Fitting a nanobody to an ArsR family regulator

A binder at this site must cover nonpolar side chains while accommodating the charged residues and exposed backbone around them. The site spans helices, loops and strands of an ArsR family transcriptional regulator from Planctomycetota. No experiments underlie what follows: structures and binding outcomes alike are computed predictions.

Target sequence: MSRLDALLVPELFRALSDETRLRLLACLAKCARSCSVSEIGECCDVDLSVVSRHLAILEAAGIVGLERQGRSRLYHVRFEHVSGALRGLADALDECASNGSGGCCAEGCCA

Starting nanobody: QVQLVESGGGLVQPGRSLRLSCAASGYTGIILVMAWYRQAPGKQRELVASIASLGTTNYADSVKGRFTISRDNGKNTVYLQMNSLKPEDTAVYYCNVLHLNYWGQGTQVTVSS

Predicted structure:
């Protein structure tokens, strides 16, 4: 079992495979602070009726974090988690490419 | 800063079971992938099992059917149930947050007659 197998998980890709969630992520990443659902809907041009559901999906994958301040729920991007996951996948793929047929698989993989 | 603390290691006879636990502290929120590695003396550290936030698992071939990884997201805790232990399972077992390269101190598992 390789690091690639461990990181190629549907949780990550399902969270990112939605146009609205990509817009939310890009918008939140450009903000320098944690934002409420209302702020996100207004600033990111996303329908308020779906913002909370999409943010919950991103949170379940560890892409955004949630803080509570009083009655407000504030969201922020977990930059280290997102970049670490993507970097880890890229590194694992590079390791497979560098080692050819023997790198990520023992002899007899795919046989 | 995330701190990972493993527990549950020990000395057991072949064929017996152990359950390892790893608690992640100093971190709030869901960790995408948590994993168990092991390192036997004189060998490289190897990935044993991994579990993602919604339950996707992967196992090394050498432990499939014998080991089960699980997690409690409410506690940011990952578990490794190790059944039918063999002498070749002897190692220091490490918990890891895979995509962030955070490591625990490890817990010793020794399987010997």
């Amino acid at each position: 079992m390789s690091r690639l197998d461990a990181l190629l998980v549907p949780e990550l890709f399902r969270a990112l495979s939605d146009e609205t969630r990509l817009r939310l992520l890009a918008c939140l990443a450009k903000c320098a602070r944690s934002c409420s659902v209302s702020e996100i809907g207004e600033c990111c041009d996303v329908d308020l009726s779906v913002v909370s559901r999409h943010l919950a999906i991103l949170e379940a994958a560890g892409i955004v974090g949630l803080e509570r301040q009083g009655r407000s729920r504030l969201y922020h991007v977990r930059f280290e988690h997102v970049s670490g996951a993507l970097r880890g996948l890229a590194d694992a793929l590079d390791e497979c490419a560098s080692n050819g047929s023997g790198g990520c698989c023992a002899e007899g993989c795919c046989a | 800063q995330v701190q990972l603390v493993e527990s549950g290691g020990g000395l057991v006879q072949p064929g017996r079971s152990l359950r390892l636990s790893c608690a992640a502290s100093g971190y709030t929120g869901i960790i995408l992938v948590m994993a168990w590695y092991r390192q036997a003396p004189g060998k490289q550290r190897e990935l044993v099992a991994s579990i993602a936030s919604l339950g996707t698992t992967n196992y090394a071939d050498s432990v499939k059917g014998r080991f089960t990884i699980s997690r409690d997201n409410g506690k940011n805790t990952v578990y490794l149930q190790m059944n039918s232990l063999k002498p070749e399972d002897t190692a220091v077992y490490y918990c890891n947050v895979l995509h962030l390269n955070y490591w625990g101190q490890g817990t010793q598992v020794t399987v010997s007659s």

Numbering is sequential along each chain and follows no antibody scheme. In the starting model, the nanobody's first binding loop, CDR1, meets target Leu12, Ala60, Ala61, Arg78 and His81. CDR2 lies along the target's N-terminal segment and hydrogen bonds to Glu11, while CDR3 reaches from target Arg3 and Leu7 to the helix bearing His81. Each mutant is built on and compared with the incumbent, the best design so far, and its substitutions carry forward only if it improves on that design.

1. Under Ile31Val/Asn58Lys, predicted affinity for the target goes up. In CDR1, valine is one carbon shorter than isoleucine and only grazes target His81, on which Ile31 rests. In CDR2, Lys58 keeps asparagine's contact with target Met1 and its hydrogen bond to the Asp5 backbone, but no longer packs against Asp5. A positive charge near that aspartate may help, though neither substitution is tested alone. The mutant becomes the incumbent.

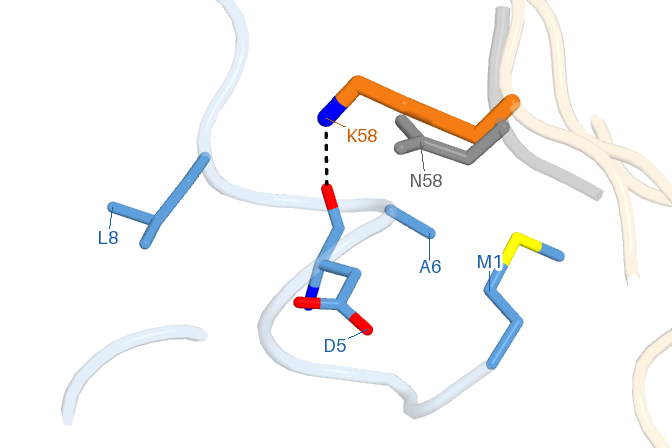
Asn58Lys, with the old side chain gray, the new one orange, and target Met1, Asp5, Ala6 and Leu8 blue. Here and below, any dashes link polar atoms that lie close in one sampled model; the text goes by what most predictions agree on, which may be fewer bonds.

2. Introduce Ile30Leu/Leu54Ile and what you get is a steep decline in predicted binding. In the incumbent, the backbones of Ile30 and Leu54 hydrogen bond to target Arg78 and Glu11, respectively. Moving a side-chain branch can alter backbone preferences, but the mutant has no reliable bound model in which to check this.

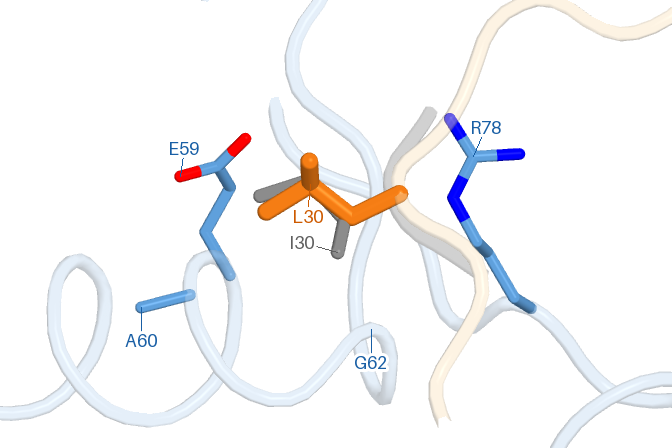
Ile30Leu beside target Glu59, Ala60, Gly62 and Arg78.

3. Adding Gly29Trp/Ser53Arg to the binder should make binding much weaker. Gly29 originally brushes target Arg78, and Ser53 hydrogen bonds to the backbone of target Ala60. Both replacements are far larger and may crowd their loops, although the mutant's placement is too uncertain to tell.

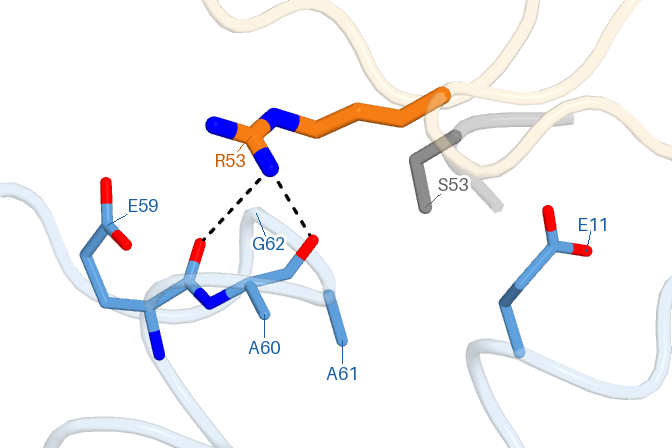
Ser53Arg near target Glu11, Ala60 and Ala61.

4. Under Leu32Val/Ser50Met, modelled affinity goes down. Leu32 in CDR1 nestles against target Val9, Leu12 and Ala61, and its backbone bonds to His81. Valine scarcely reaches that nonpolar patch and loses the bond. Met50 contacts target Met1 and Ala6 more fully than serine does, so the loss at position 32 is a plausible, unproven cause.

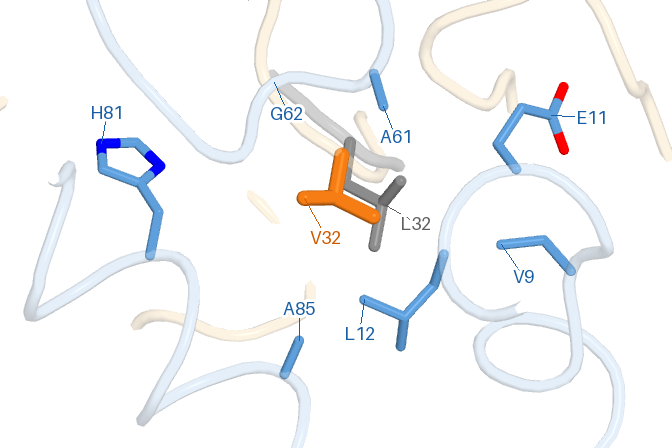
Leu32Val among target Val9, Leu12, Ala61 and His81.

5. Introduce Ile30Arg/Ser50His and the prediction is a sharp decline in binding. Arginine puts a positive charge on a residue whose backbone bonds to target Arg78, while histidine adds a ring beside target Met1 and Ala6. Repulsion or crowding is conceivable, but no dependable complex emerges.

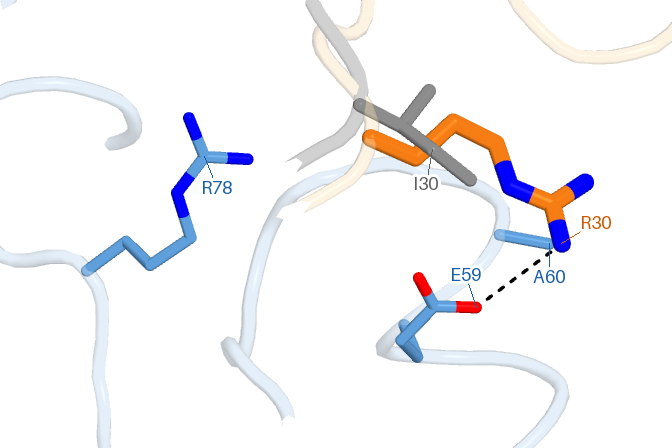
Ile30Arg with target Glu59, Ala60 and Arg78.

6. Adding Ser50Trp/Tyr59Phe should weaken binding greatly. Both original CDR2 residues merely skim target Met1, with Ser50 also near target Ala6, and the mutant cannot be placed with confidence. Light contact need not mean spare room: methionine, histidine and tryptophan at position 50 all accompany predicted losses, though always with a second substitution.

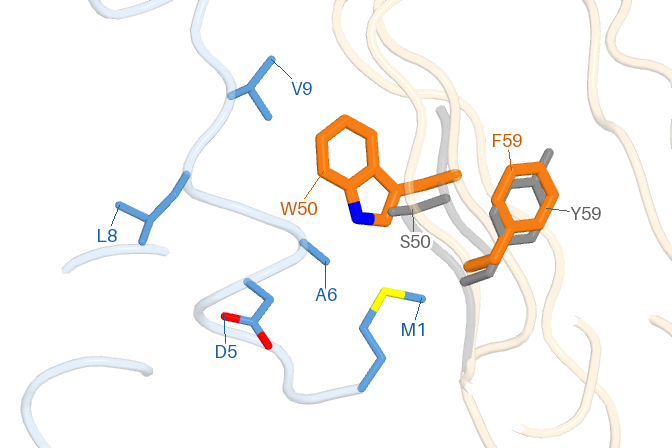
Ser50Trp/Tyr59Phe near target Met1, Asp5 and Ala6.

7. Under Ser53Lys/Thr56Phe, computed affinity falls steeply. Thr56 in CDR2 rests on target Pro10 and bonds to Glu11 through both backbone and side chain. Phenylalanine lacks that hydroxyl, and lysine replaces the short serine that bonds to target Ala60. Disrupted hydrogen bonding is a reasonable inference, although the bound arrangement is unresolved.

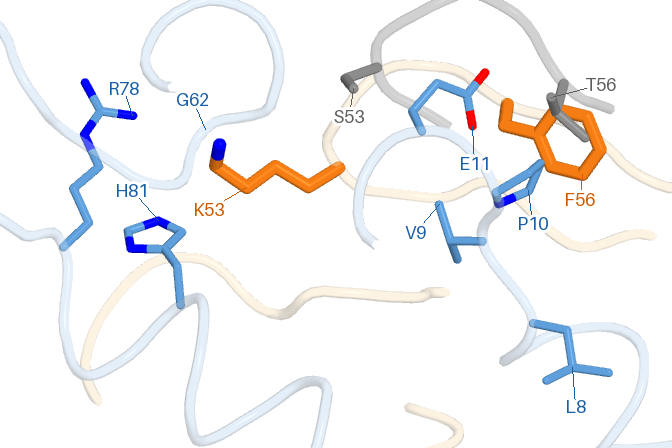
Ser53Lys/Thr56Phe with target Val9, Pro10, Glu11 and Gly62.

8. Introduce Tyr27Lys/Ser53Asn/Leu54Asn/Leu100Ala and you get a large decline in predicted binding. Lysine brings like charge to where Tyr27 bonds to target Arg78. The asparagines alter the CDR2 residues facing target Ala60 and Glu11, and alanine shortens the CDR3 leucine lying against target Glu80 and His81. With no trustworthy model of the complex, these effects cannot be separated.

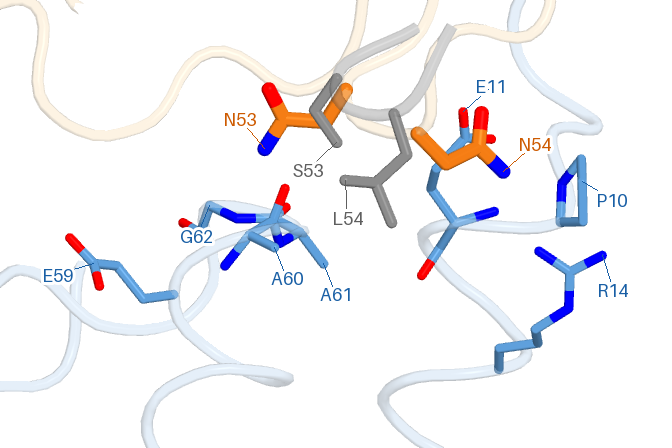
Ser53Asn/Leu54Asn laid onto the earlier design's pose, near target Glu11, Ala60 and Ala61.

9. Adding Leu32Phe/Leu98Tyr should make binding far weaker. Phe32 retains target Val9 and Leu12 but exchanges Ala61 for packing against His81 and Ala85. In CDR3, Tyr98 still touches target Arg3 and Leu7, yet loses leucine's Ala6 contact and its backbone bond to Arg3. Flat, rigid rings may fit these surfaces less well than leucine does.

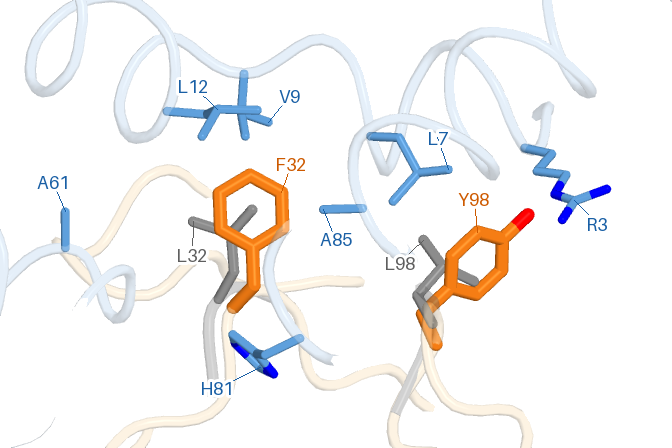
Leu32Phe/Leu98Tyr among target Arg3, Leu7, Val9, Leu12 and His81.

10. Under Ile30Leu/Leu98Ile, predicted affinity holds roughly steady, and the incumbent stays. Leu30 keeps the backbone bond to target Arg78 and adds contact with Ala60. Ile98 gives up the same contacts as Tyr98, so those losses alone probably do not explain mutant 9. The apparent tolerance of Leu30 also turns suspicion in mutant 2 toward Leu54Ile.

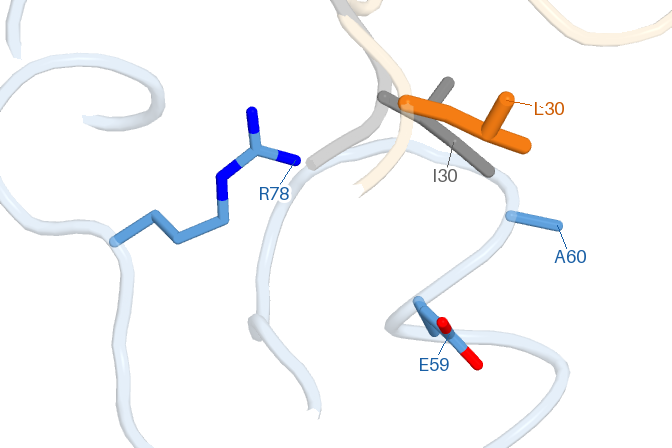
Ile30Leu alongside target Glu59, Ala60 and Arg78.

11. Introduce Tyr27Asp/His99Gly and what you get is an improvement in modelled binding. Where tyrosine packs against and hydrogen bonds to target Arg78, Asp27 forms a salt bridge and a backbone hydrogen bond. Gly99 in CDR3 surrenders histidine's bond to target His81 and most of its packing on that helix. Meanwhile, binder Ser53 shifts its bond from the backbone of target Ala60 to that of Ala61. Charge pairing is an attractive explanation, but glycine could also relax its loop. This mutant is the new incumbent.

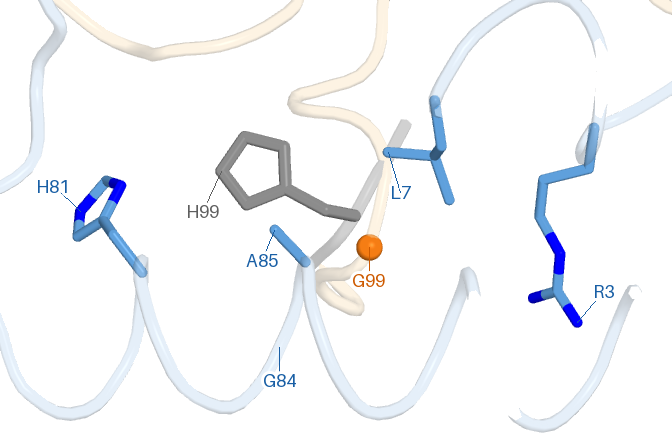
His99Gly facing target His81, Gly84 and Ala85.

12. Adding Asp27Tyr/Lys58Leu should make binding much weaker. The restored tyrosine hardly reaches target Arg78, and the salt bridge disappears. Leu58 lies against target Met1 and Asp5 but lacks lysine's bond to the Asp5 backbone. The added nonpolar contact seems a poor exchange for these polar interactions.

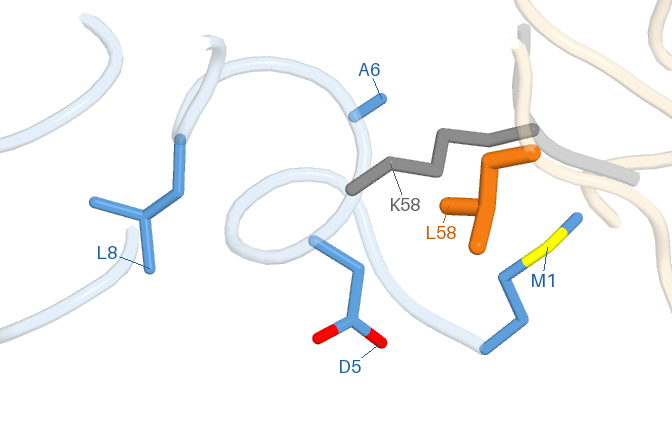
Lys58Leu beside target Met1, Asp5, Ala6 and Leu8.

13. Under Thr28Asp/Val33Ile/Thr57Ala/Tyr59Leu, computed affinity rises. In CDR1, Ile33 settles against target Leu7 and Val9, which the shorter valine only brushes. Asp28 gains a hydrogen bond to target His76 where threonine has no steady partner, despite approaching the negative charge of target Glu67. Position 57 still makes no lasting contact, and position 59 still grazes target Met1. Better packing and the new bond may both contribute. All four substitutions pass into the incumbent.

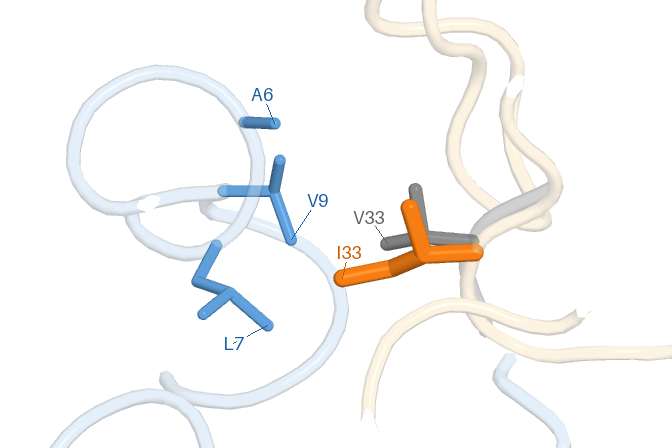
Val33Ile with target Ala6, Leu7 and Val9.

14. Introduce Ser50Ala/Leu54Ile/Gly55Leu/Gly99Ser and the expected result is a severe decline in binding. Positions 54 and 55 keep their backbone bonds to target Glu11, although Ile54 loses contact with target Ala60. Ala50 remains peripheral, and Ser99 gains packing on target Gly84 and Ala85. These modest changes do not explain so large a drop; strain in the CDR2 turn is one possibility.

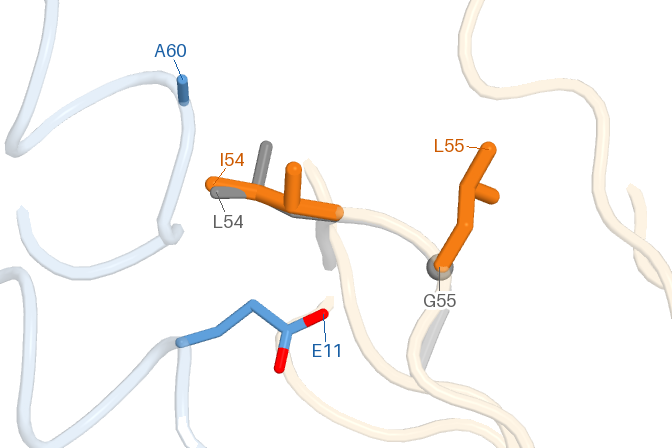
Leu54Ile/Gly55Leu next to target Glu11 and Ala60.

15. Adding Asp28Met/Gly55Tyr should make binding weaker. Met28 trades the bond to target His76 for packing on His81 and a backbone bond to Arg78, and removes the like charge near Glu67. Tyr55 keeps glycine's backbone bond to target Glu11 but gains nothing from its ring. The cost may lie in losing aspartate's bond, glycine's flexibility, or both.

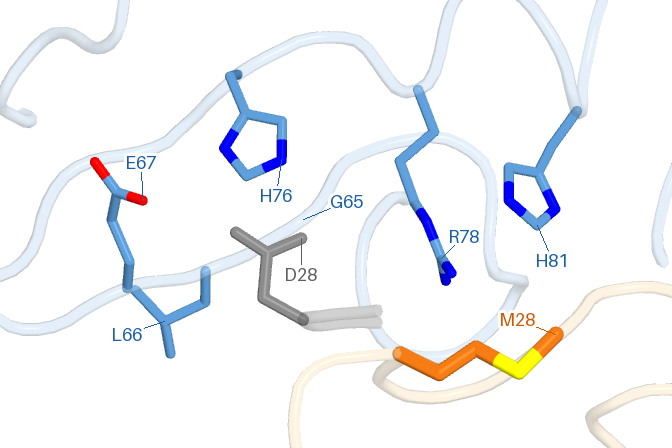
Asp28Met among target Glu67, His76, Arg78 and His81.

16. Under Asp27Tyr/Asp28Thr, predicted affinity goes down. Tyr27 hydrogen bonds to target His81, as the incumbent's Asp27 does, but cannot form the salt bridge with Arg78. Thr28 bonds through its backbone to target Arg78 and leaves His76, while binder Ile30 loses its contacts. Because only these two positions change, the comparison supports the aspartates as a pair.

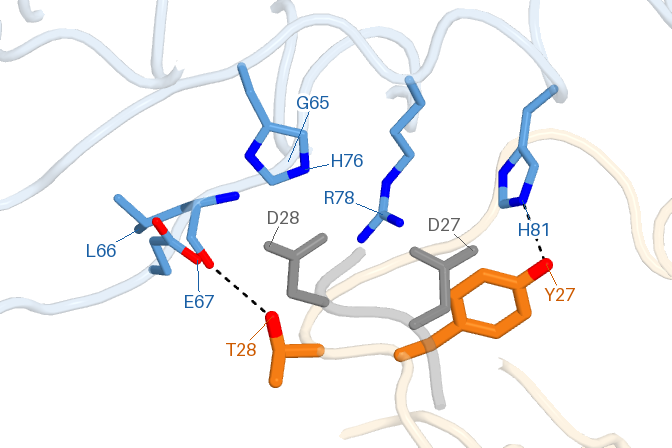
Asp27Tyr/Asp28Thr near target Glu67, His76, Arg78 and His81.

17. Introduce Asp27Ser/Leu100Gln and you get a decline in computed binding. Ser27 offers target Arg78 a neutral hydrogen bond in place of the salt bridge and drops the bond to His81. Gln100 keeps leucine's packing on target Glu80 and His81 and adds a bond to the Glu80 backbone, but loses Gly84. As in mutants 12 and 16, the missing charge at position 27 may matter.

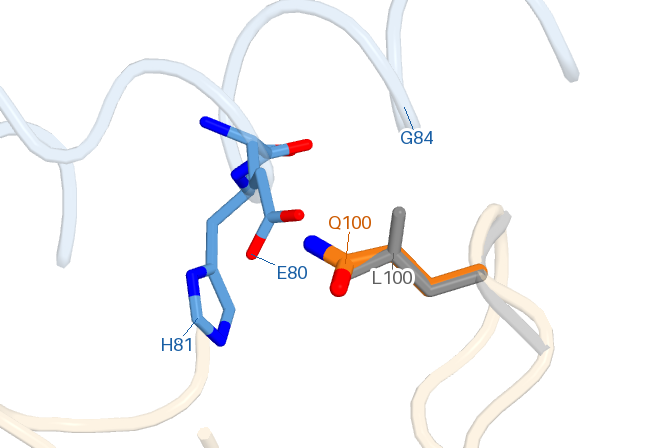
Leu100Gln against target Glu80, His81 and Gly84.

The best design overall is mutant 13, which is predicted to bind far better than the starting nanobody. It carries Tyr27Asp/Thr28Asp/Ile31Val/Val33Ile/Thr57Ala/Asn58Lys/Tyr59Leu/His99Gly, and its interface is modelled with confidence.

Final sequence: QVQLVESGGGLVQPGRSLRLSCAASGDDGIVLIMAWYRQAPGKQRELVASIASLGTAKLADSVKGRFTISRDNGKNTVYLQMNSLKPEDTAVYYCNVLGLNYWGQGTQVTVSS

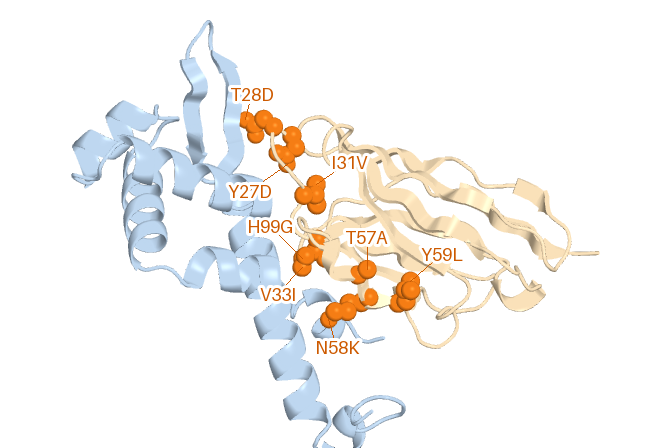
The whole final complex, with the target pale blue, the binder pale orange, and side chains that differ from the start as orange spheres.

What this target wants must be inferred from substitutions made in groups. In CDR1, the predictions favor aspartates at positions 27 and 28, facing target Arg78 and His76, followed by aliphatic side chains: isoleucine or leucine at 30, leucine at 32, and isoleucine at 33 to reach target Leu7 and Val9. In CDR2, they favor keeping Ser53, Leu54, Gly55 and Thr56, which together hydrogen bond to target Glu11 and the Ala61 backbone, with lysine at 58 near target Asp5. In CDR3, they favor glycine at 99, flanked by an aliphatic residue at 98 against target Leu7 and leucine at 100 against target Glu80 and His81. The unvaried binder residues Leu47 and Tyr102 add contacts with the target's N-terminus and Glu80, respectively.

The predictions disfavor designs that remove the negative charge from position 27, put bulky residues at 50, place aromatic rings at 32 and 98, or alter the turn from 53 to 56, even by a change as small as leucine to isoleucine.